The target is a bacterial protein containing a peptidase M24 domain, a fold typical of metal-dependent peptidases. The site is a helical face with neighbouring loops and strands, offering aromatic, aliphatic and charged side chains to an 85-residue minibinder.

Target sequence: MRQIKTAQEVEEIKKGLTITISAFRFIKHYIIPGKKEIEVQAELERFIRYHGASNSAFETIVASGPNSSFPHHKAGERKLRMSEPVLIDFGVDYHGYKTDLTRVFFLGKITPAFRKIYNIVTRAHGLALRTIRPGVKISSIDKAARQYIKQSGYGGFFSHNLGHGVGREIHEEPHISEKEESLLKKGMVFTLEPAIYLPGKFGVRIEDMVLVREAGCEILSANLEK

Starting binder: MRSLFDPYPITIRKEGDLYIAIGEYYDDDGRLYVVKIIILDRRRRKARIITFYREDDGEISAPIEGELDEFYDDLLRFIEERRRR

Predicted complex (target, then binder):
């Protein structure tokens, strides 16, 4: 089944993730105030092709400052500025297998408002991770992150599912959502991407790929620090 | 690796087994706002980057350090090409 990955398929995904993680590590030193979002996008796409990926997995998101409050912002002419976040969401297509990661960088001294939201999203991410094992109801994974964000006062600002399956397609089953009543199975690979988007201000999304193991999960992107 | 410095010129010095590459970035008003320093240690095969920003108050930030060891070979190639012109 496409949802259940073989060891060989996981190996290809991991190779794509090595390229993806290297790109994130490179780009954090490329971004400076004055670069346009579209320039950062172009540089990420150049990097992955030089390092063995056939293409990006989807249109690369580079969302600076207030643009980070739009989950699907298309990179544009806006220049990066000091004291603002830069949300970067991208992945590679490696031998037909897709990757999908998000990190948020902050240019300059981190503001208290940003740190607060970042910490809430990071905690929500960890709480959802703790629920992942074979046999759990998939909706409970989403609920763990979503309820924490709601309890923190930001329930109206997490406007999409917690995650989705990834493999040969960028969006596959399982859908990690409040309405998904099916049970999680060993060998499933999916994204875990809690977020808070504050319209007109900024947003935070932290996205990893996970693999369901015998008694928990493996964070496939664990080598990329948050 | 060119993109870490482009389009700005860089200064490259050799100090024994170290290459030191310095990039200076100026805003539209001609004010220095970012300095990047890459130190490539050929003996140990290590690469580090140190970045300084101009803060909102005009002061230069504390250094922001990073490791670029996984890009060592690319950086070495880039630096040696630039030293040859």
């Amino acid at each position: 089944m496409r949802q259940i990955k073989t060891a060989q398929e996981v190996e290809e995904i991991k190779k794509g993730l090595t390229i993806t993680i290297s790109a994130f590590r490179f780009i954090k030193h490329y971004i400076i105030p004055g670069k346009k979002e579209i320039e950062v996008q172009a540089e990420l796409e150049r990097f992955i092709r030089y390092h063995g990926a056939s293409n990006s997995a989807f249109e690369t998101i580079v969302a600076s400052g207030p643009n980070s409050s739009f989950p699907h912002h298309k990179a544009g002419e806006r220049k990066l500025r000091m004291s603002e976040p830069v949300l970067i969401d991208f992945g590679v297509d490696y031998h037909g297998y897709k990757t999908d990661l998000t990190r948020v960088f902050f240019l300059g001294k981190i503001t208290p408002a940003f740190r607060k939201i970042y910490n809430i999203v990071t905690r929500a991410h960890g709480l959802a991770l703790r629920t992942i094992r074979p046999g759990v109801k998939i909706s409970s994974i989403d609920k763990a992150a979503r309820q924490y964000i709601k309890q923190s006062g930001y329930g109206g600002f997490f406007s999409h599912n917690l995650g989705h399956g990834v493999g040969r397609e960028i969006h596959e089953e399982p859908h990690i959502s409040e309405k998904e009543e099916s049970l999680l199975k060993k060998g499933m690979v999916f994204t875990l991407e809690p977020a808070i988007y504050l319209p007109g201000k900024f947003g935070v999304r932290i996205e990893d790929m996970v693999l369901v193991r015998e008694a928990g999960c493996e964070i496939l992107s664990a080598n990329l620090e948050k | 690796m060119r993109s870490l410095f482009d389009p700005y010129p860089i200064t490259i010095r050799k100090e024994g087994d170290l290459y030191i590459a310095i990039g200076e970035y100026y805003d539209d008003d001609g004010r220095l706002y970012v300095v990047k320093i890459i130190i490539l240690d050929r003996r140990r095969r290590k690469a580090r980057i140190i970045t300084f920003y101009r803060e909102d108050d005009g002061e230069i930030s504390a250094p922001i350090e990073g490791e670029l060891d996984e890009f060592y070979d690319d950086l070495l190639r880039f630096i040696e090409e630039r030293r040859r012109r």

At the outset, binder M1, L4, I49, L68 and F71 gather around target F26 and H29. Binder Y25, V34, Y33 and Y53 cover target I32, P33 and M82, while binder S3, D56 and E70 add polar links. All structures and binding changes here are computed, not measured in a laboratory. Each candidate edits the running best, initially the starting binder, and is compared with it.

Problem: Does T51->K/D74->E leave predicted binding intact?

Solution: Yes, and it improves it greatly. On binder strand 4, T51 has no steady partner, whereas K51 hydrogen-bonds to target H29. In the binder's helix, D74 only grazes target H51, while E74 rests against it and forms a hydrogen bond. Longer side chains plausibly bridge both gaps, though their shares cannot be separated. Binder K36 and F71 also gain contacts. This becomes the running best.

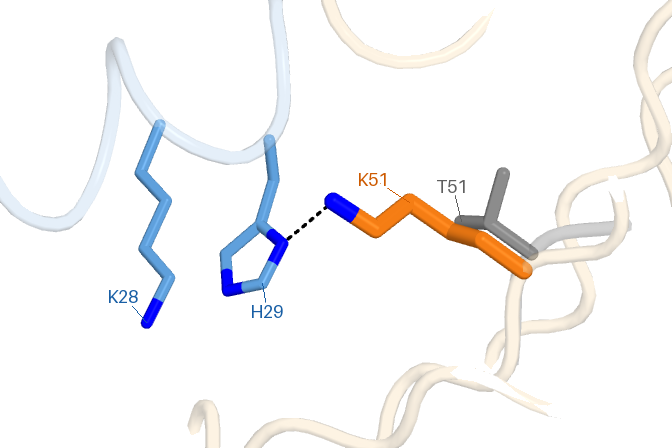
T51->K near target K28 and H29, with the old side chain gray, the new one orange and target residues blue. Dashes in these pictures mark polar contacts in a single prediction; only those that persist from model to model count as bonds in the text.

Problem: Is predicted binding diminished in the Y53->M/I64->S/L68->W variant?

Solution: Yes, sharply, and no reliable binding arrangement emerges. Before editing, strand residue Y53 lies against target M82, loop residue L68 meets target H29, and I64 on strand 5 has no lasting target contact. With no dependable new contacts to inspect, the cause remains open.

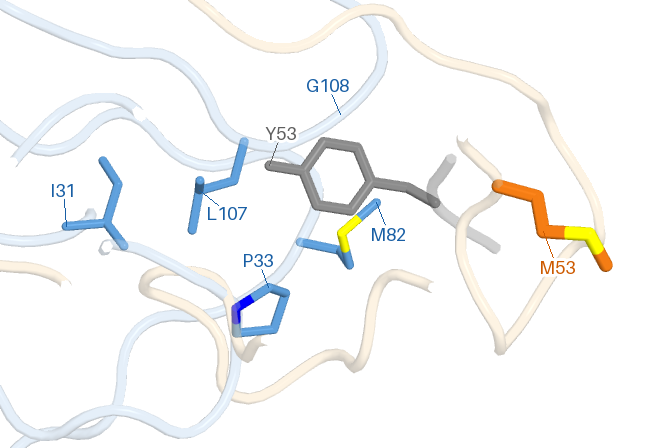
Y53->M overlaid on the earlier design's pose, with target I31, P33, M82, L107 and G108.

Problem: Would you expect L4->Y/D56->F to loosen the binder's modelled hold?

Solution: Yes, it loosens greatly, leaving the placement uncertain. Both edits fall in loops. L4 nestles against target F26, H29 and Y30, where tyrosine may be too bulky, and phenylalanine cannot reproduce the side-chain hydrogen bonding available to D56, which links to target S83.

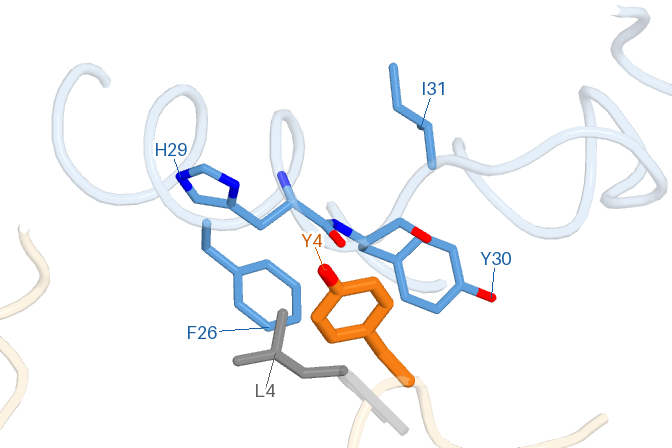
L4->Y overlaid on the earlier design's pose, with target F26, H29, Y30 and I31.

Problem: Does D6->I/D56->T strengthen predicted binding?

Solution: No, it gets much weaker, with no trustworthy complex. Loop residue D6 has a backbone hydrogen bond with target K35, and D56 bonds to target S83. Both acids give way to uncharged, branched residues, which might disturb these loops or their polar pairings.

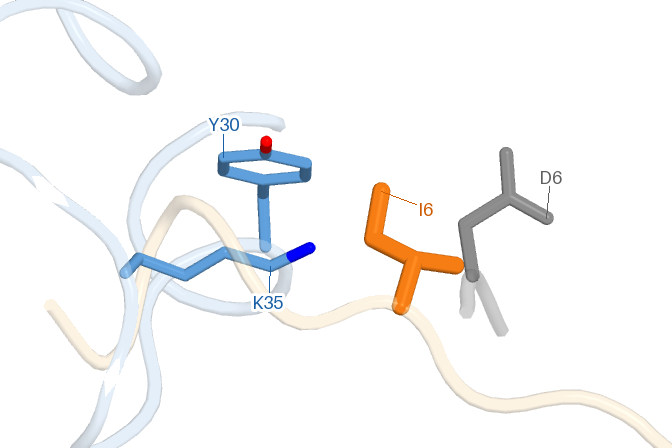
D6->I overlaid on the earlier design's pose, with target Y30 and K35.

Problem: Does L68->Y/E74->Y leave predicted binding intact?

Solution: No, it impairs it severely, and the binder finds no convincing position. Tyrosines replace the leucine beside target H29 and the glutamate bonded to target H51. A rigid ring may be a poor substitute for flexible glutamate, but either edit could be responsible.

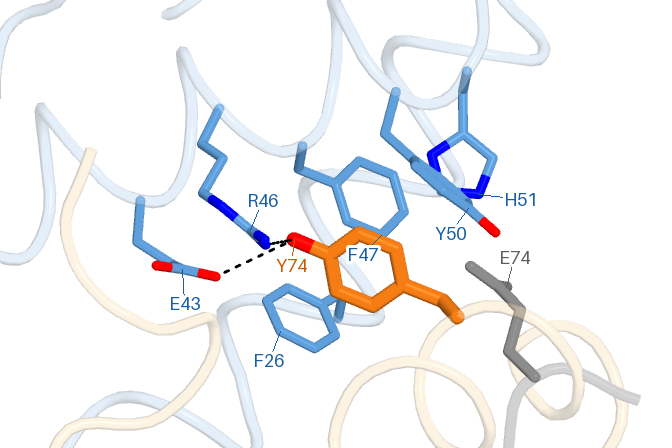
E74->Y with target F26, E43, R46, F47, Y50 and H51.

Problem: Is predicted binding diminished in the S3->H/F71->L variant?

Solution: Yes, heavily, and no credible pose remains. In the running best, the small loop residue S3 touches target Y30 and hydrogen-bonds to target E43, while loop residue F71 spans target S22, R25, F26 and F47. Histidine may crowd the first spot, and leucine may underfill the second.

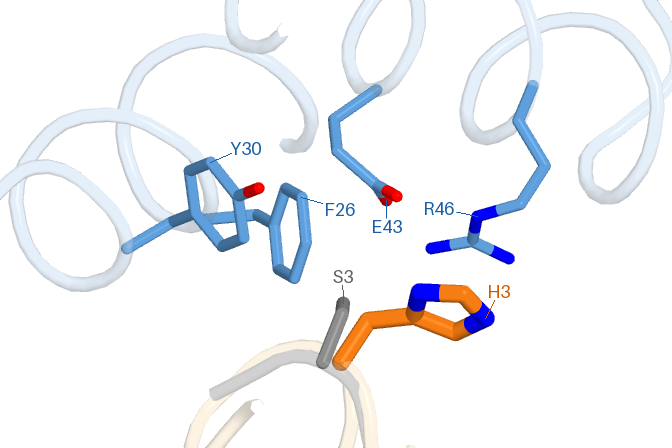
S3->H with target F26, Y30, E43 and R46.

Problem: Would you expect D6->N/R54->Y to loosen the modelled hold?

Solution: Yes, it loosens. N6 only brushes target K35, without the backbone bond of D6, perhaps because a neutral amide attracts lysine less. Position 54 on strand 4 skims target M82 as either residue. Nearby, binder D56 loses its bond to target S83.

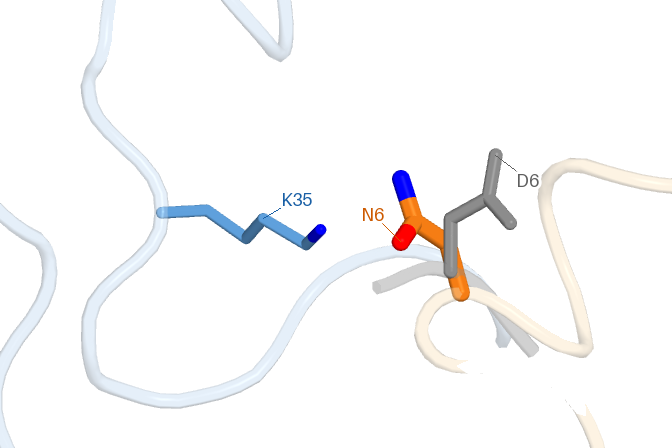
D6->N beside target K35.

Problem: Does S3->Y/R54->K strengthen predicted binding?

Solution: No, it gets weaker. Y3 leans on target E43 and R46, but gives up serine's hydrogen bond to E43 and its contact with target Y30. K54, like arginine, hardly reaches target M82. The lost bond is the likelier explanation, though neither edit is tested alone.

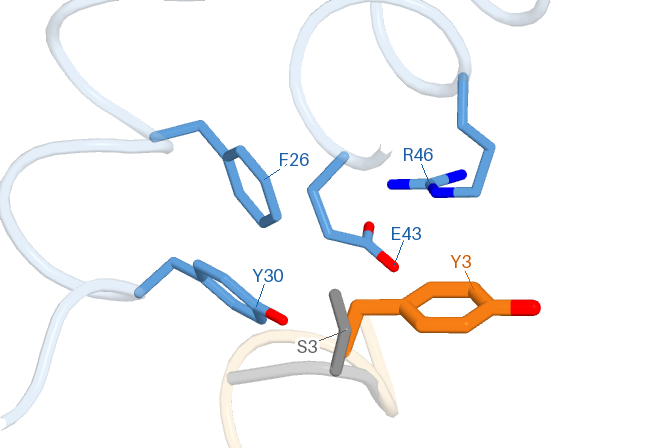
S3->Y with target F26, Y30, E43 and R46.

Problem: Does Y53->F/L68->N leave predicted binding intact?

Solution: No, it suffers badly, and the docking becomes unreliable. Position 53, beside target M82, loses only a hydroxyl, while position 68 turns polar. Losing leucine's nonpolar surface against target H29 is one possible cause.

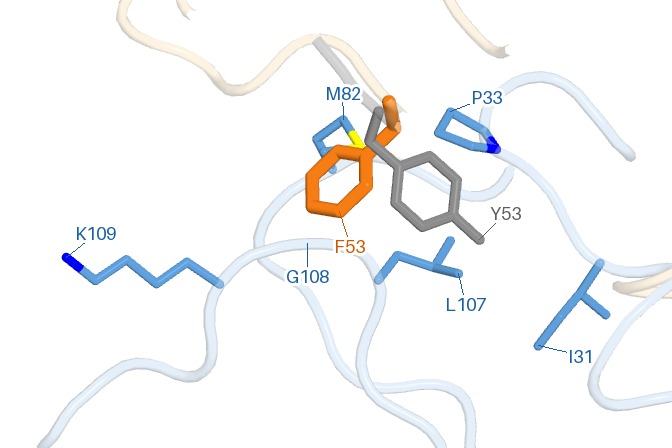
Y53->F overlaid on the earlier design's pose, with target I31, P33, M82, L107, G108 and K109.

Problem: Is predicted binding diminished in the E55->V/F71->A variant?

Solution: Yes, steeply, with no well-defined complex. Loop residue E55 hydrogen-bonds to the backbone of target K109, which valine's side chain cannot do. Alanine removes the binder ring lying against target F26 and F47. Both replacements of F71 accompany large losses, suggesting that its bulk matters, although each has a companion edit.

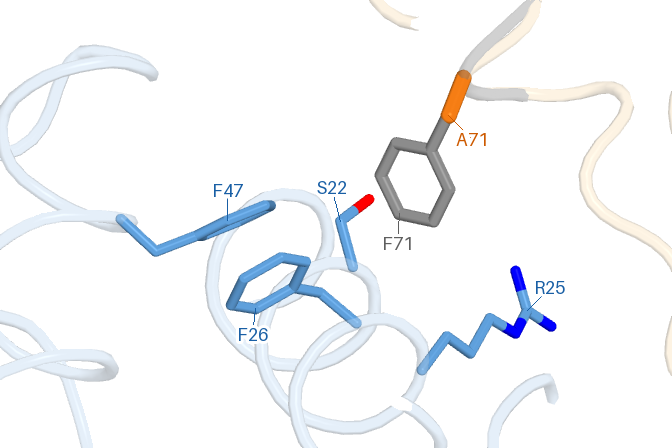
F71->A overlaid on the earlier design's pose, with target S22, R25, F26 and F47.

Problem: Would you expect G66->D/L68->W to loosen the modelled hold?

Solution: No, it tightens it considerably. On strand 5, G66 scarcely meets target H29, whereas D66 hydrogen-bonds to it and forms a salt bridge with target K28, despite approaching the like-charged target E225. W68 extends leucine's contact with H29 to target F26. Binder K51 trades its H29 bond for one to the target I31 backbone.

L68->W also appears in an earlier losing candidate, so its value seems to depend on the accompanying edits. This pair joins the running best.

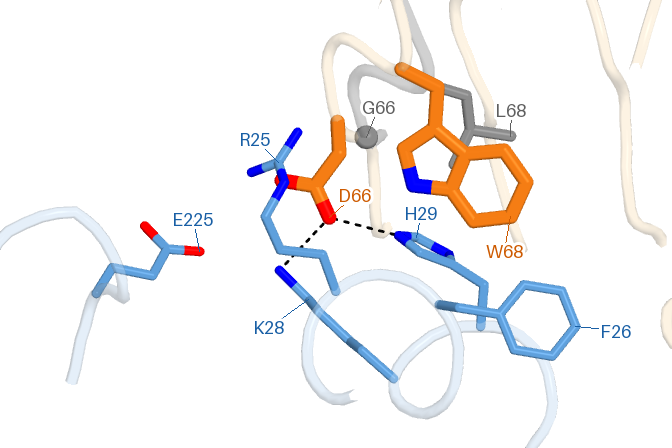
G66->D/L68->W with target R25, F26, K28, H29 and E225.

Problem: Does L4->M/I49->F/K51->F strengthen predicted binding?

Solution: No, it gets much weaker, and the binder shifts. M4 keeps leucine's contacts and adds target Y30, and F49 on strand 4 still meets target H29. F51 touches target I32 but forfeits lysine's hydrogen bonds to the backbone of target K28 and I31. A ring cannot donate those bonds, which may explain the loss.

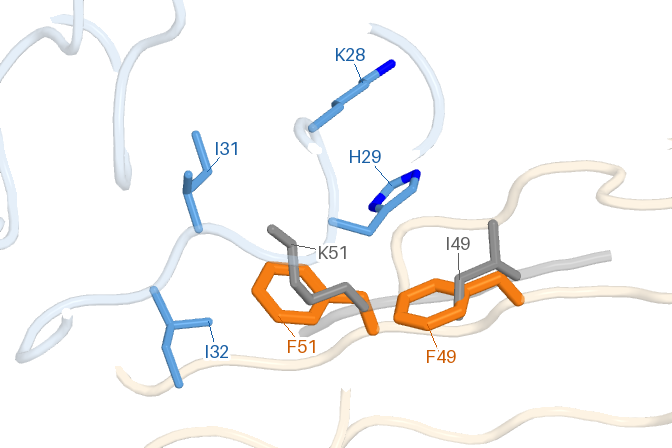
K51->F/I49->F with target K28, H29, I31 and I32.

Problem: Does L4->M/E74->K leave predicted binding intact?

Solution: No, it is greatly impaired, and the arrangement is left in doubt. Methionine keeps position 4 nonpolar beside target F26 and H29, while lysine reverses the charge facing target H51. Since M4 can make leucine's contacts in the previous candidate, suspicion leans toward K74, without proof.

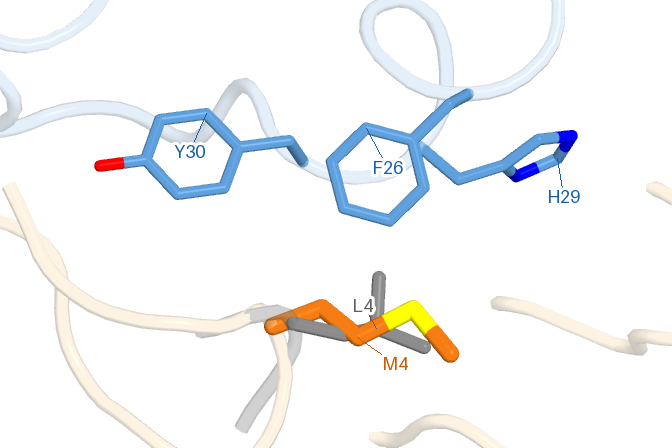
L4->M overlaid on the earlier design's pose, with target F26, H29 and Y30.

Problem: Is predicted binding diminished in the P7->G/Y53->M/E67->D variant?

Solution: No, it is enhanced. M53 keeps target M82 and exchanges target P33 for L107, a nonpolar pairing suited to flexible methionine. Loop position 7 has no steady contact before or after, but neighbouring binder D6 gains a salt bridge to target K35. On strand 5, D67 loses the backbone bond E67 makes with target R25, and binder D66 is no longer close to target E225.

No single edit can take the credit, particularly as Y53->M also figures in an earlier loss. All three enter the running best.

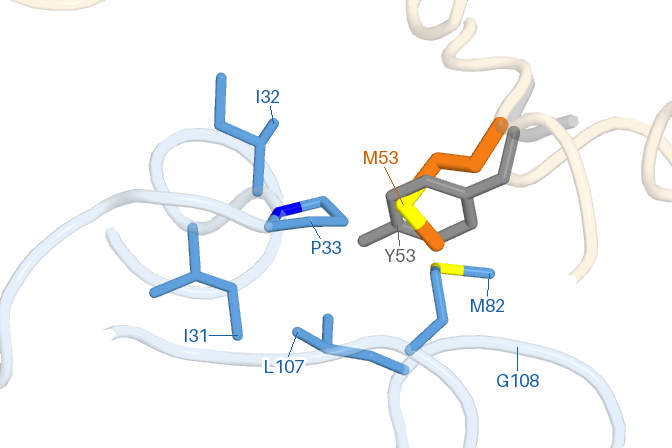
Y53->M with target I31, I32, P33, M82, L107 and G108.

Problem: Would you expect S3->E/L4->K/D56->I to loosen the modelled hold?

Solution: Yes, it loosens. E3 loses serine's bond to target E43, plausibly because the acids repel. K4 abandons target F26 and H29, and binder M1 also leaves F26. I56 touches target M82 in place of the bond to target S83, which apparently does not compensate.

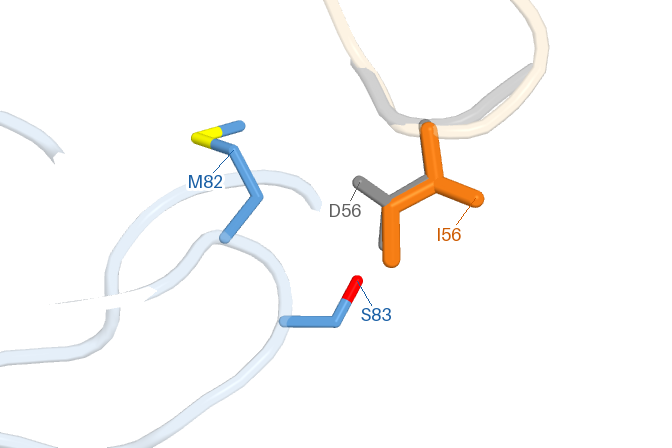
D56->I with target M82 and S83.

Problem: Does Y25->L/V34->A/K51->E strengthen predicted binding?

Solution: No, it gets far weaker. Binder Y25 and V34, on strands 2 and 3, both cover target I32, but the smaller L25 only grazes it and A34 has no steady contact. E51 bonds to target H29, yet a carboxylate cannot replace lysine as a donor to the backbone of target K28 and I31. Both kinds of loss may contribute.

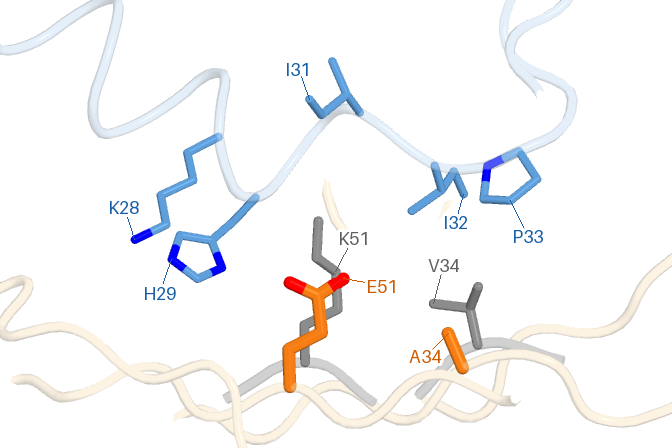
K51->E/V34->A with target K28, H29, I31, I32 and P33.

Problem: Does Y33->V/E55->Y/W68->R leave predicted binding intact?

Solution: No, it impairs it markedly. On strand 3, V33 loses tyrosine's packing and backbone hydrogen bond with target P33. Y55 lies against target G108 and K109 without glutamate's bond. R68 hydrogen-bonds to target H29 and the R25 backbone, but leaves target F26 and brings its positive charge near R25. The new bonds seem not to repay these costs.

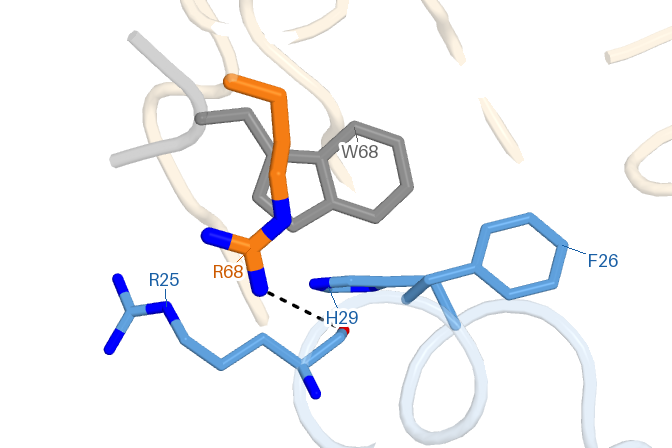
W68->R with target R25, F26 and H29.

The best design overall carries P7->G/T51->K/Y53->M/G66->D/E67->D/L68->W/D74->E. It has a confidently modelled interface and is predicted to bind far better than the start.

Final binder: MRSLFDGYPITIRKEGDLYIAIGEYYDDDGRLYVVKIIILDRRRRKARIIKFMREDDGEISAPIEDDWDEFYDELLRFIEERRRR

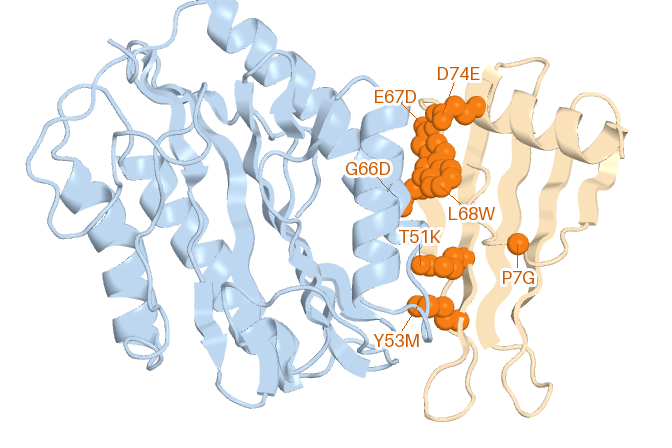
The whole final complex, with the target pale blue, the binder pale orange and side chains that differ from the start as orange spheres.

What does this target want? With the caution that edits are only tested in groups, the predictions favor nonpolar cover over target F26, H29 and F47, supplied between them by binder L4, I49, W68 and F71. They also favor binder Y25 and V34 against target I32, binder Y33 against target P33, and binder M53 reaching target M82 and L107.

Around these patches, they favor well-matched polar partners: lysine at binder position 51 for the backbone of target K28 and I31, and a small serine at 3 for target E43. Acids suit binder positions 6, 55, 56, 66 and 74, facing target K35, the K109 backbone, S83, K28 and H51 respectively.

The changes to avoid are shrinking binder F71 or the side chains covering target I32, placing charge at binder position 4 or 68, and trading established hydrogen bonds for hydrophobic bulk.